The target is a DUF6876 domain-containing protein.

Target sequence: MQENIKQELEENLPNFHGTENYYRHSIGNFIYTDGVKYLAEKAQCYWLLDVVGSYQYLEEVKKVPFQLWELITEKDQTAVVTMKEDSDMPDIIKQKLPYTDFPLEKIRLYLVDNVLMLTSEY

Starting nanobody, numbered sequentially: QVQLVESGGGLVQAGGSLRLSCAASGSTFSVNYVGWYRQAPGKQRELVAAIYISGGTEYADSVKGRFTISRDNAKNTVYLQMNSLKPGDTAVYYCNLIEFGTPSSPEYWGQGTQVTVSS

The two are predicted to dock like this:
């Protein structure tokens, strides 16, 4: 696995506290922050934004005003993407991934008022 | 690697129906998106319909109410049911599939199937 990329992400992701720009993601028609753009480019994970967006076409997801999205990876390179209303709530979405090369064990994102952001940007 | 084969195109009179199939082979573990696009001579390729891993769907305004996209996961196949066909629907129809989970976000296109709607 790419230890340099993982360490760089871990060092830089917490430094995003707000955003200067917003970017449009067509699948799911949401916008995202500078921090999410950094993550997507550095971790090469625009596909994760596609997963989030794909679920916005479901009413049971779209109606949830605060969406807590997580990607959790395993050492065997399997992963799961989940969405819930709060950290202590049951999963509304659980999407299993049979393979990913995402460099972190876990990443959490918030989709709030149609804005996808890092937790540090909330 | 994924290969896509479209079928079901042909010649049909206006008002008729066709069902297009897009059969995927190879690894499809992380299919996020399957879309149907069409391209008429001299025109840009345009999205017709899409179905996402979630089951959510999207349609071009010009086909809403007439076309229906669906998928059969057991057959690894996506369908486009086209009803009330008009001469303006004449085009080559292409299947597009996007995987996720990797940096390249592999995108695959079929060879296309011709749909011709006669007046």
């Amino acid at each position: 696995m790419q230890e340099n990329i993982k360490q760089e992400l871990e060092e830089n992701l917490p430094n995003f506290h707000g955003t200067e720009n917003y970017y449009r993601h067509s699948i799911g028609n949401f916008i995202y922050t500078d921090g999410v753009k950094y993550l997507a480019e550095k971790a090469q994970c625009y596909w994760l934004l596609d997963v989030v967006g794909s679920y916005q076409y479901l009413e049971e997801v779209k109606k949830v005003p605060f969406q807590l999205w997580e990607l959790i990876t395993e050492k065997d390179q399997t992963a799961v993407v989940t969405m819930k209303e709060d950290s202590d709530m049951p999963d509304i979405i659980k999407q299993k991934l049979p393979y990913t090369d995402f460099p972190l064990e876990k990443i959490r994102l918030y989709l709030v008022d149609n804005v996808l952001m890092l937790t540090s940007e909330y | 690697q994924v290969q896509l084969v479209e079928s079901g195109g042909g010649l049909v009179q206006a008002g008729g129906s066709l069902r297009l199939s897009c059969a995927a082979s190879g690894s499809t573990f992380s299919v996020n998106y399957v879309g149907w696009y069409r391209q008429a001579p001299g025109k840009q390729r345009e999205l017709v319909a899409a179905i996402y891993i979630s089951g959510g769907t999207e349609y071009a305004d010009s086909v809403k109410g007439r076309f229906t996209i669906s998928r059969d996961n057991a057959k690894n196949t996506v369908y486009l049911q086209m009803n009330s066909l008009k001469p303006g629907d004449t085009a080559v129809y292409y299947c597009n599939l996007i995987e996720f989970g990797t940096p390249s976000s592999p995108e695959y296109w079929g060879q296309g199937t011709q749909v011709t709607v006669s007046s």

All structures and binding outcomes here are computed, not measured.

## Variant 1

What does Tyr52Thr, in the nanobody's CDR2, do to the starting design?

Result: The modelled interface deteriorates. Tyr52 lies against target Ile27, Ser54 and Tyr57 and hydrogen-bonds to Tyr57. With threonine, probably too short to span this patch, the nanobody cannot be placed reliably. The starting design remains the current lead.

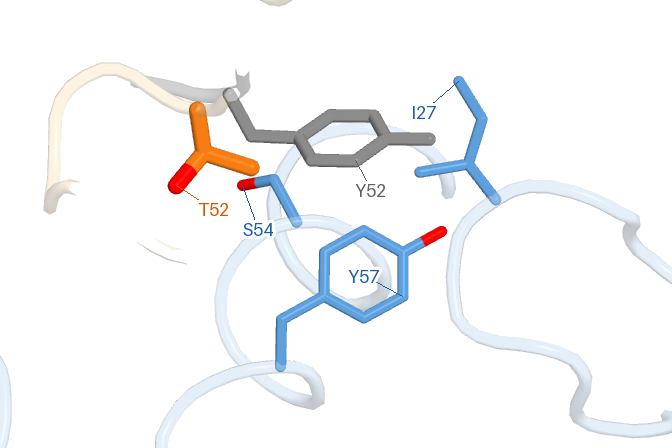
Tyr52Thr (old side chain gray, new orange) with target Ile27, Ser54 and Tyr57 (blue). The close-ups each come from a single predicted structure, whose polar contacts are dashed; only those that persist from model to model count as bonds in the text.

## Variant 2

How does Gly56Arg, also in CDR2, fare?

Result: This variant is expected to be a weaker binder and is dropped. Gly56 only grazes target Tyr57 and Leu58, and arginine yields no dependable complex. The loop may lack room for it or need glycine's flexibility.

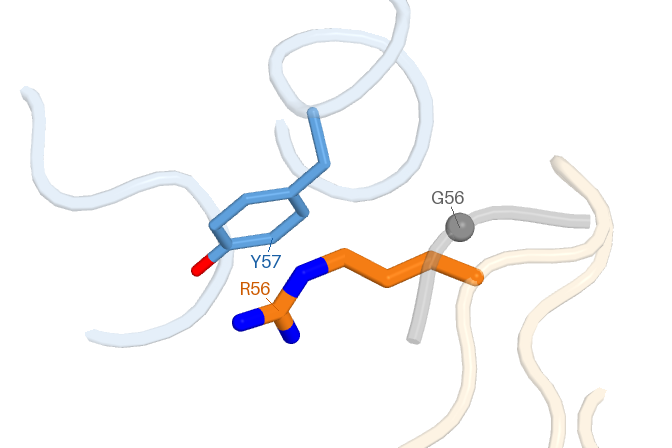
Gly56Arg with target Tyr57.

## Variant 3

What follows from Asn32Arg in CDR1?

Result: The modelled interface is about as good as before, so the current lead stays. Asn32 hydrogen-bonds to target Ser54, whereas arginine finds no lasting partner. That bond appears dispensable.

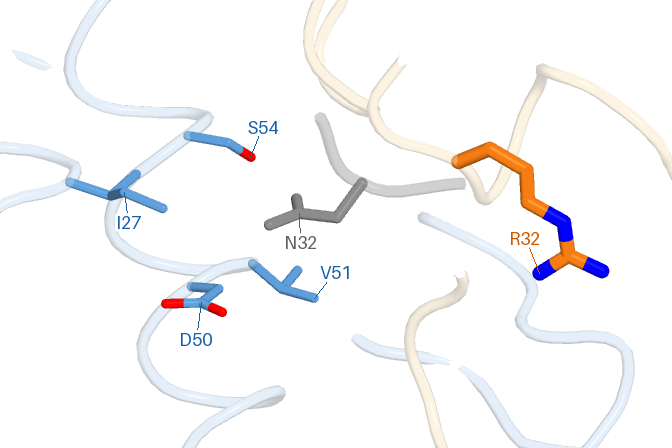
Asn32Arg with target Ile27, Asp50, Val51 and Ser54.

## Variant 4

What happens with Gly101Gln in CDR3?

Result: A weaker binder is expected, and Gly101 is kept. Its backbone hydrogen-bonds to target Thr100 and the backbone of target Asp101. Glutamine leaves the binding geometry uncertain, perhaps because a side chain obstructs this close approach.

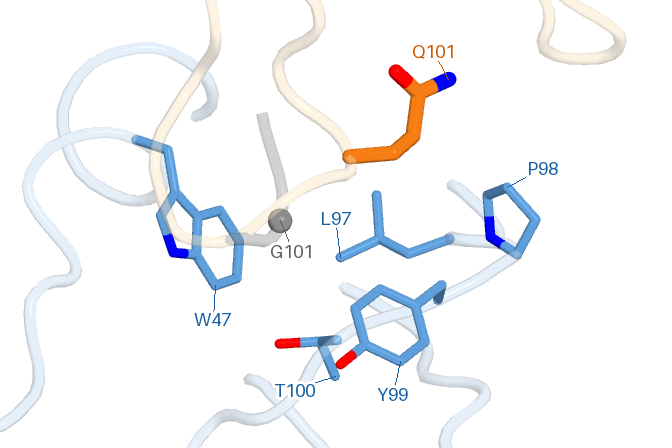
Gly101Gln with target Trp47, Leu97, Pro98, Tyr99 and Thr100.

## Variant 5

Does Ile53Ser in CDR2 make a difference?

Result: Predicted binding is essentially unchanged, and Ile53 stays. Serine gives up isoleucine's contact with target Gln95. Nanobody Phe100 also leaves target Trp47, and Gly101 loses its bond to target Asp101, all at little apparent cost.

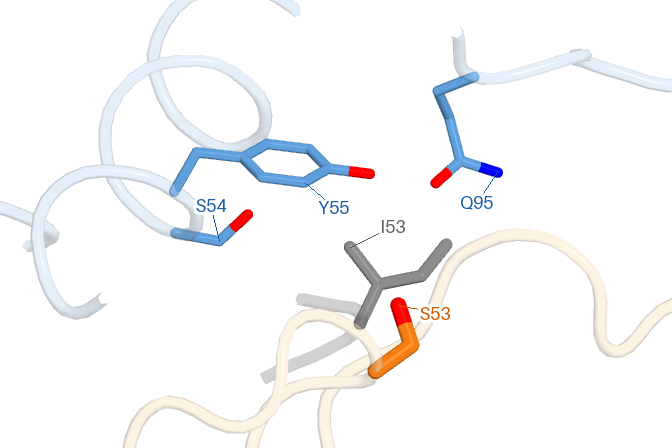
Ile53Ser with target Ser54, Tyr55 and Gln95.

## Variant 6

What is the effect of Glu58His in CDR2?

Result: The modelled interface deteriorates, so the mutation is discarded. Glu58 hydrogen-bonds to target Tyr57, a natural pairing of carboxylate and hydroxyl. Histidine gives no trustworthy placement and may be unable to reproduce that bond.

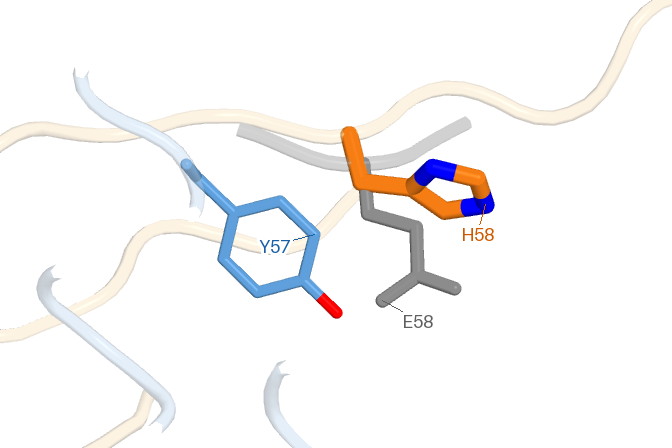
Glu58His with target Tyr57.

## Variant 7

How do Phe29Tyr in CDR1 and Ser105Tyr in CDR3 perform together?

Result: The modelled interface improves, and this variant becomes the current lead. Ser105 had no stable contact, but Tyr105 rests against target Trp47 and Asp50, hydrogen-bonding to Asp50 and the Trp47 backbone. Nanobody Gly101 trades its bond to target Asp101 for one to Trp47. Position 29 merely brushes target Lys96 instead of Pro98. Tyrosine's ring and hydroxyl suit the aromatic and acidic patch by position 105, though neither mutation is tested alone.

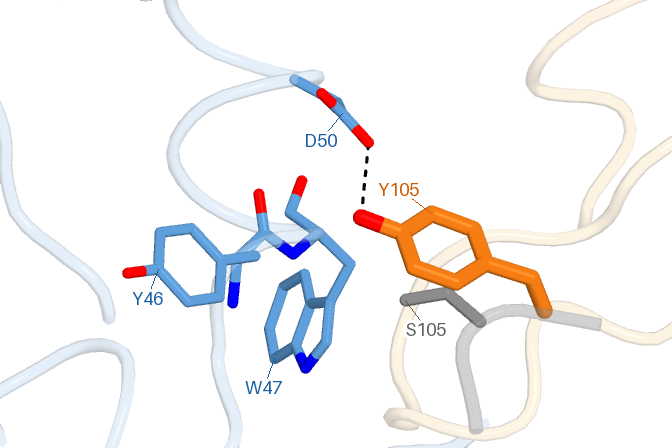
Ser105Tyr with target Tyr46, Trp47 and Asp50.

## Variant 8

What does Ile53Thr in CDR2 bring?

Result: A stronger binder is expected, and Thr53 is carried forward. Like isoleucine, and unlike the earlier serine, threonine touches target Gln95, while nanobody Ser54 loses contact with target Leu58. A branched, polar side chain may suit the neighboring glutamine, but the contacts do not explain the gain.

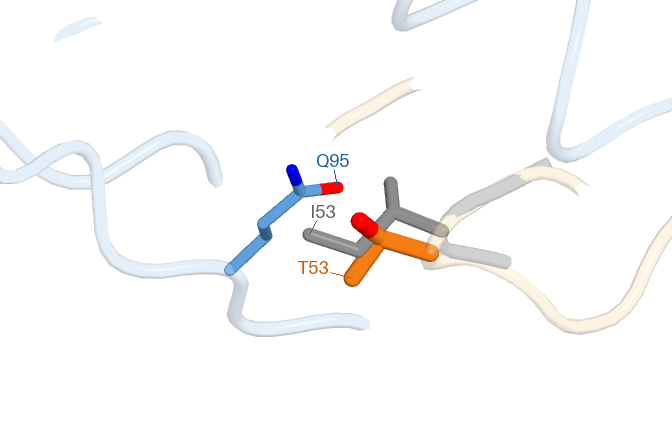
Ile53Thr with target Gln95.

## Variant 9

What comes of Tyr29Asp in CDR1?

Result: The modelled interface improves, and Asp29 joins the current lead. Tyr29 has no persistent contact by this stage, and aspartate just skims target Pro98. Nanobody Val31 now meets target Gln95 and Leu97, while Asn32 loses a hydrogen bond to Gln95 and Thr53 its contact there. The benefit may come from CDR1 settling differently.

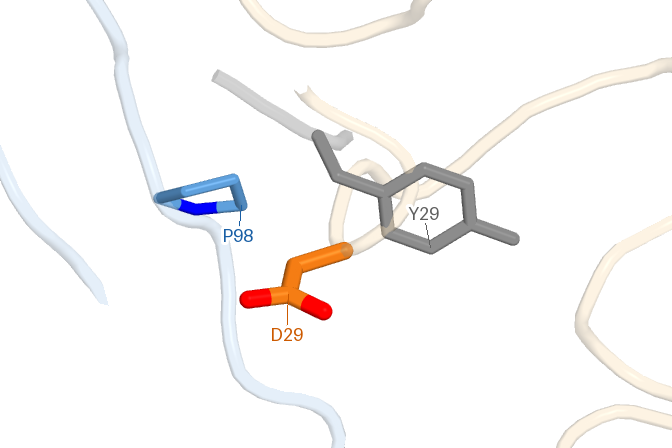
Tyr29Asp with target Pro98.

## Variant 10

What happens when Phe100Tyr and Tyr105Asp are combined in CDR3?

Result: The modelled interface deteriorates sharply, and both are rejected. Tyr100 keeps phenylalanine's contacts with target Asp50 and Val51 and adds Trp47. Asp105 forfeits tyrosine's packing and hydrogen bonds and puts a negative charge beside target Asp50. Nanobody Gly101 also loses its bond to Trp47. Repulsion and lost contacts are plausible causes, although the two mutations cannot be judged separately.

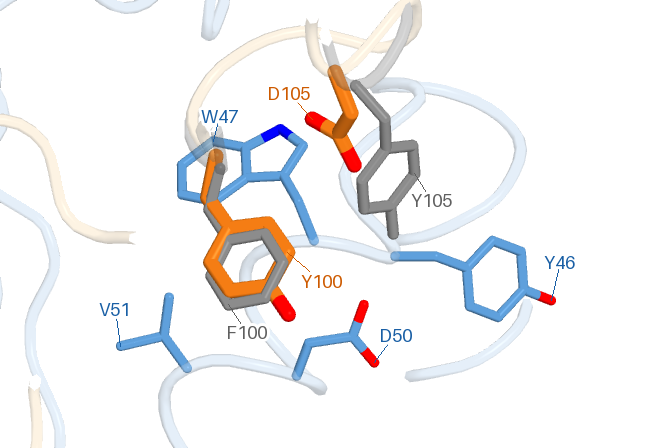
Phe100Tyr and Tyr105Asp with target Tyr46, Trp47, Asp50 and Val51.

## Variant 11

How does the nanobody respond to Ser54Met in CDR2?

Result: It is expected to be a much weaker binder, so serine stays. Nanobody Ser54 touches target Ser54 and Tyr55 and hydrogen-bonds to the former's backbone. Methionine contacts target Tyr55 and Leu58 but lacks a hydroxyl for that bond. Nanobody Glu58 loses its bond to target Tyr57, although Asp29 gains a backbone bond to target Gln95. The site seems to prefer something small and polar.

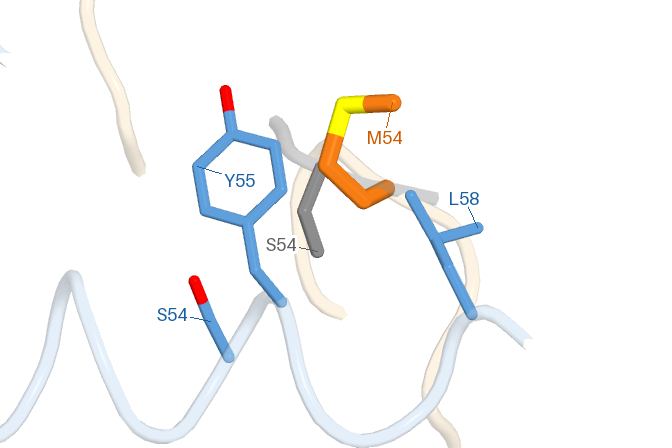
Nanobody Ser54Met with target Ser54, Tyr55 and Leu58.

## Variant 12

What does Tyr52Leu do in CDR2?

Result: The modelled interface deteriorates markedly, and Tyr52 is retained. Leucine still meets target Ser54 and Tyr57 but no longer Ile27. Packing between the two chains' Ser54 residues disappears, as does nanobody Glu58's bond to target Tyr57. Together with Tyr52Thr, this suggests that the patch needs the reach of an aromatic ring.

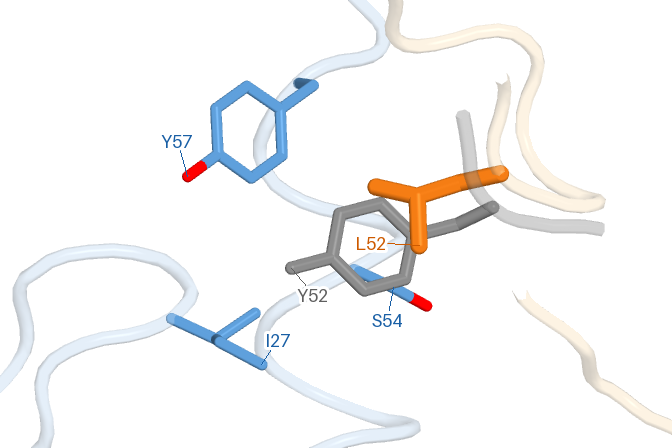
Tyr52Leu with target Ile27, Ser54 and Tyr57.

## Variant 13

Where does Asp29Thr in CDR1 take the design?

Result: A far weaker binder is expected, and Asp29 stays. With threonine, no convincing complex emerges, which aspartate's light touch on target Pro98 hardly explains. Since aspartate also outperforms tyrosine, its charge or its influence on loop shape may matter.

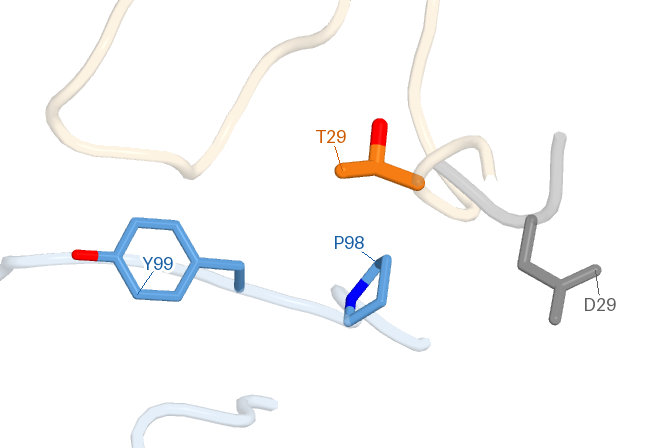
Asp29Thr, laid onto the earlier design's pose, with target Pro98 and Tyr99.

## Variant 14

How does Glu107Leu in CDR3 turn out?

Result: The modelled interface deteriorates severely, leaving the current lead in place. Neither side chain holds a contact with the target, yet the nanobody shifts. Its Val31 leaves target Gln95 and Leu97, and its Ser54 stops packing against target Ser54, while Asn32 regains a bond to Gln95. The effect is presumably indirect.

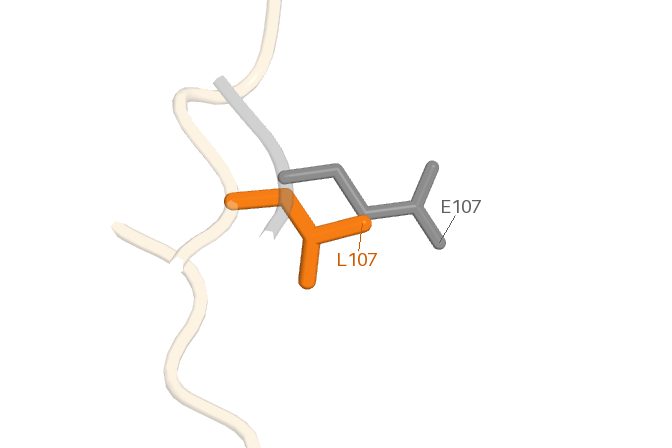
Glu107Leu, with no target residue near enough to draw.

## Variant 15

What about Ser30Leu in CDR1?

Result: This variant is expected to bind much more weakly and is set aside. Ser30 lightly brushes target Pro98, while leucine finds no regular partner. The nanobody moves, and the two Ser54 residues lose their packing. The bulkier, nonpolar side chain may disturb CDR1.

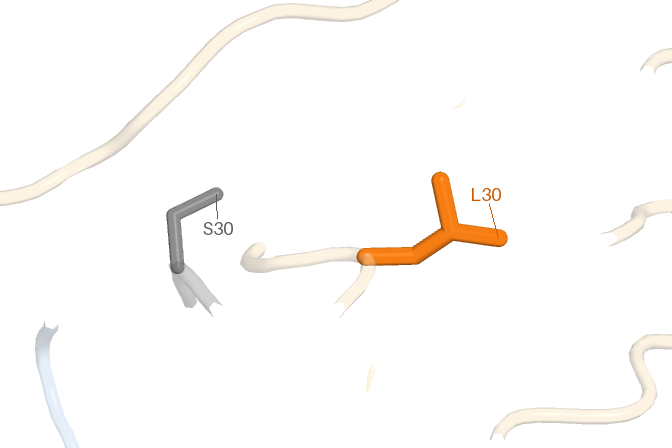
Ser30Leu, with the old binder laid onto the new pose and no target residue near enough to draw.

## Variant 16

What is the outcome of Tyr33Phe in CDR1?

Result: A stronger binder is expected, so Phe33 enters the current lead. The mutation removes only a hydroxyl, and neither residue makes sustained contact with the target. The contacts leave this gain unexplained.

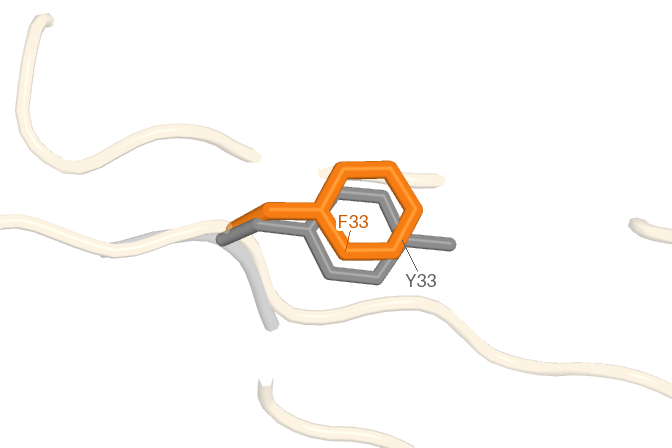
Tyr33Phe, with no target residue near enough to draw.

## Variant 17

How does Gly101Val in CDR3 fare?

Result: The modelled interface deteriorates greatly, and glycine stays. Its backbone hydrogen-bonds to target Trp47 and Thr100, whereas valine leaves the complex poorly defined. As with glutamine, a side chain probably crowds the site or restricts the backbone.

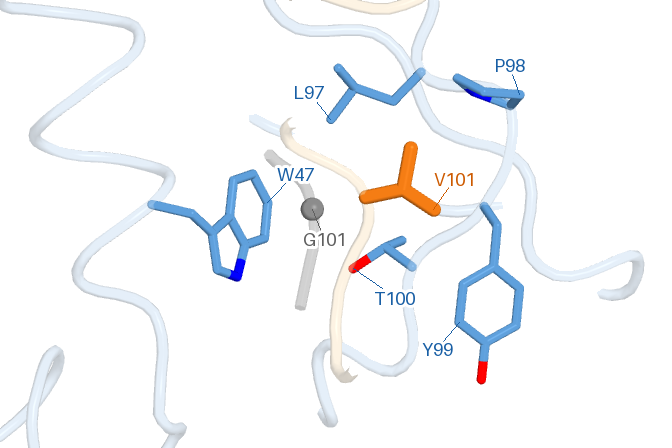
Gly101Val with target Trp47, Leu97, Pro98, Tyr99 and Thr100.

## Variant 18

What does Thr102Asp in CDR3 do?

Result: A much weaker binder is expected, and the mutation is not kept. Thr102 sits against target Tyr99 and Asp101. Aspartate gives no reliable arrangement, possibly because target Asp101 repels it.

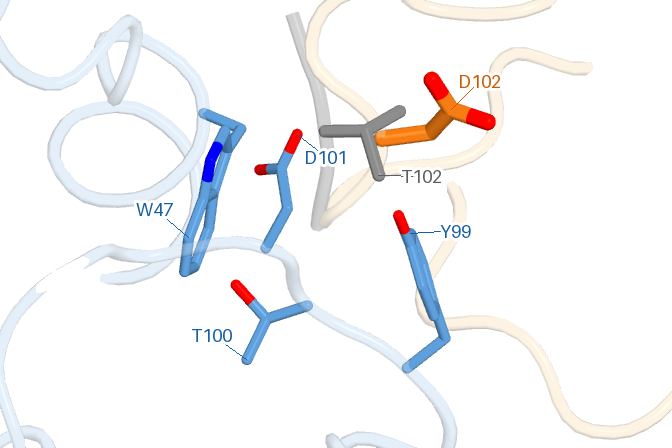
Thr102Asp with target Trp47, Tyr99, Thr100 and Asp101.

## The best design

Variant 16 is the best overall, carrying Phe29Asp, Tyr33Phe, Ile53Thr and Ser105Tyr relative to the start. It is expected to be a much stronger binder than the starting nanobody, and its interface is predicted with confidence.

Final sequence: QVQLVESGGGLVQAGGSLRLSCAASGSTDSVNFVGWYRQAPGKQRELVAAIYTSGGTEYADSVKGRFTISRDNAKNTVYLQMNSLKPGDTAVYYCNLIEFGTPSYPEYWGQGTQVTVSS

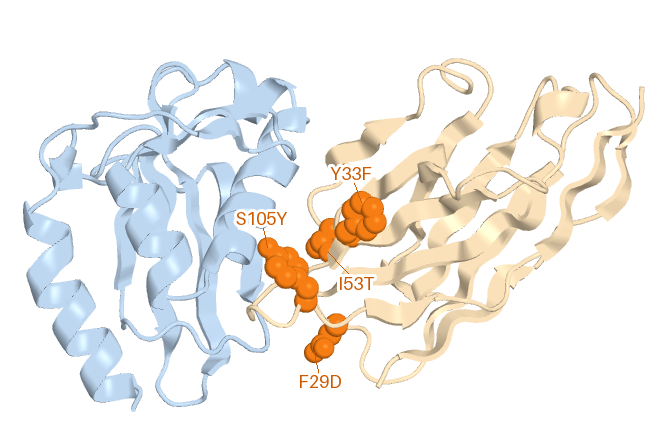
The final complex, with the target pale blue, the binder pale orange and side chains that differ from the start as orange spheres.

## What this target wants

In CDR3, the predictions favor tyrosine at 105, offering a ring and hydroxyl to target Trp47 and Asp50, and glycine at 101, whose backbone bonds to target Trp47 and Thr100. Nanobody Phe100 covers target Asp50 and Val51, uncharged Thr102 meets target Tyr99 and Asp101, and Pro103 touches target Gln44.

In CDR2, they favor aromatic Tyr52 across target Ile27, Ser54 and Tyr57, a small hydroxyl side chain at 54 for the target's backbone, and Glu58 as a hydrogen-bond partner for target Tyr57. In CDR1, Asp29 rests against target Pro98, and nonpolar Val31 against target Gln95 and Leu97. Nanobody Phe33, Thr53 and Glu107 are also preferred, despite having no steady target contact in the final model.

The predictions argue against replacing the nanobody's Gly56 or Gly101, shrinking its Tyr52, adding nonpolar bulk at its positions 30 or 54, and placing acidic side chains beside target Asp50 or Asp101.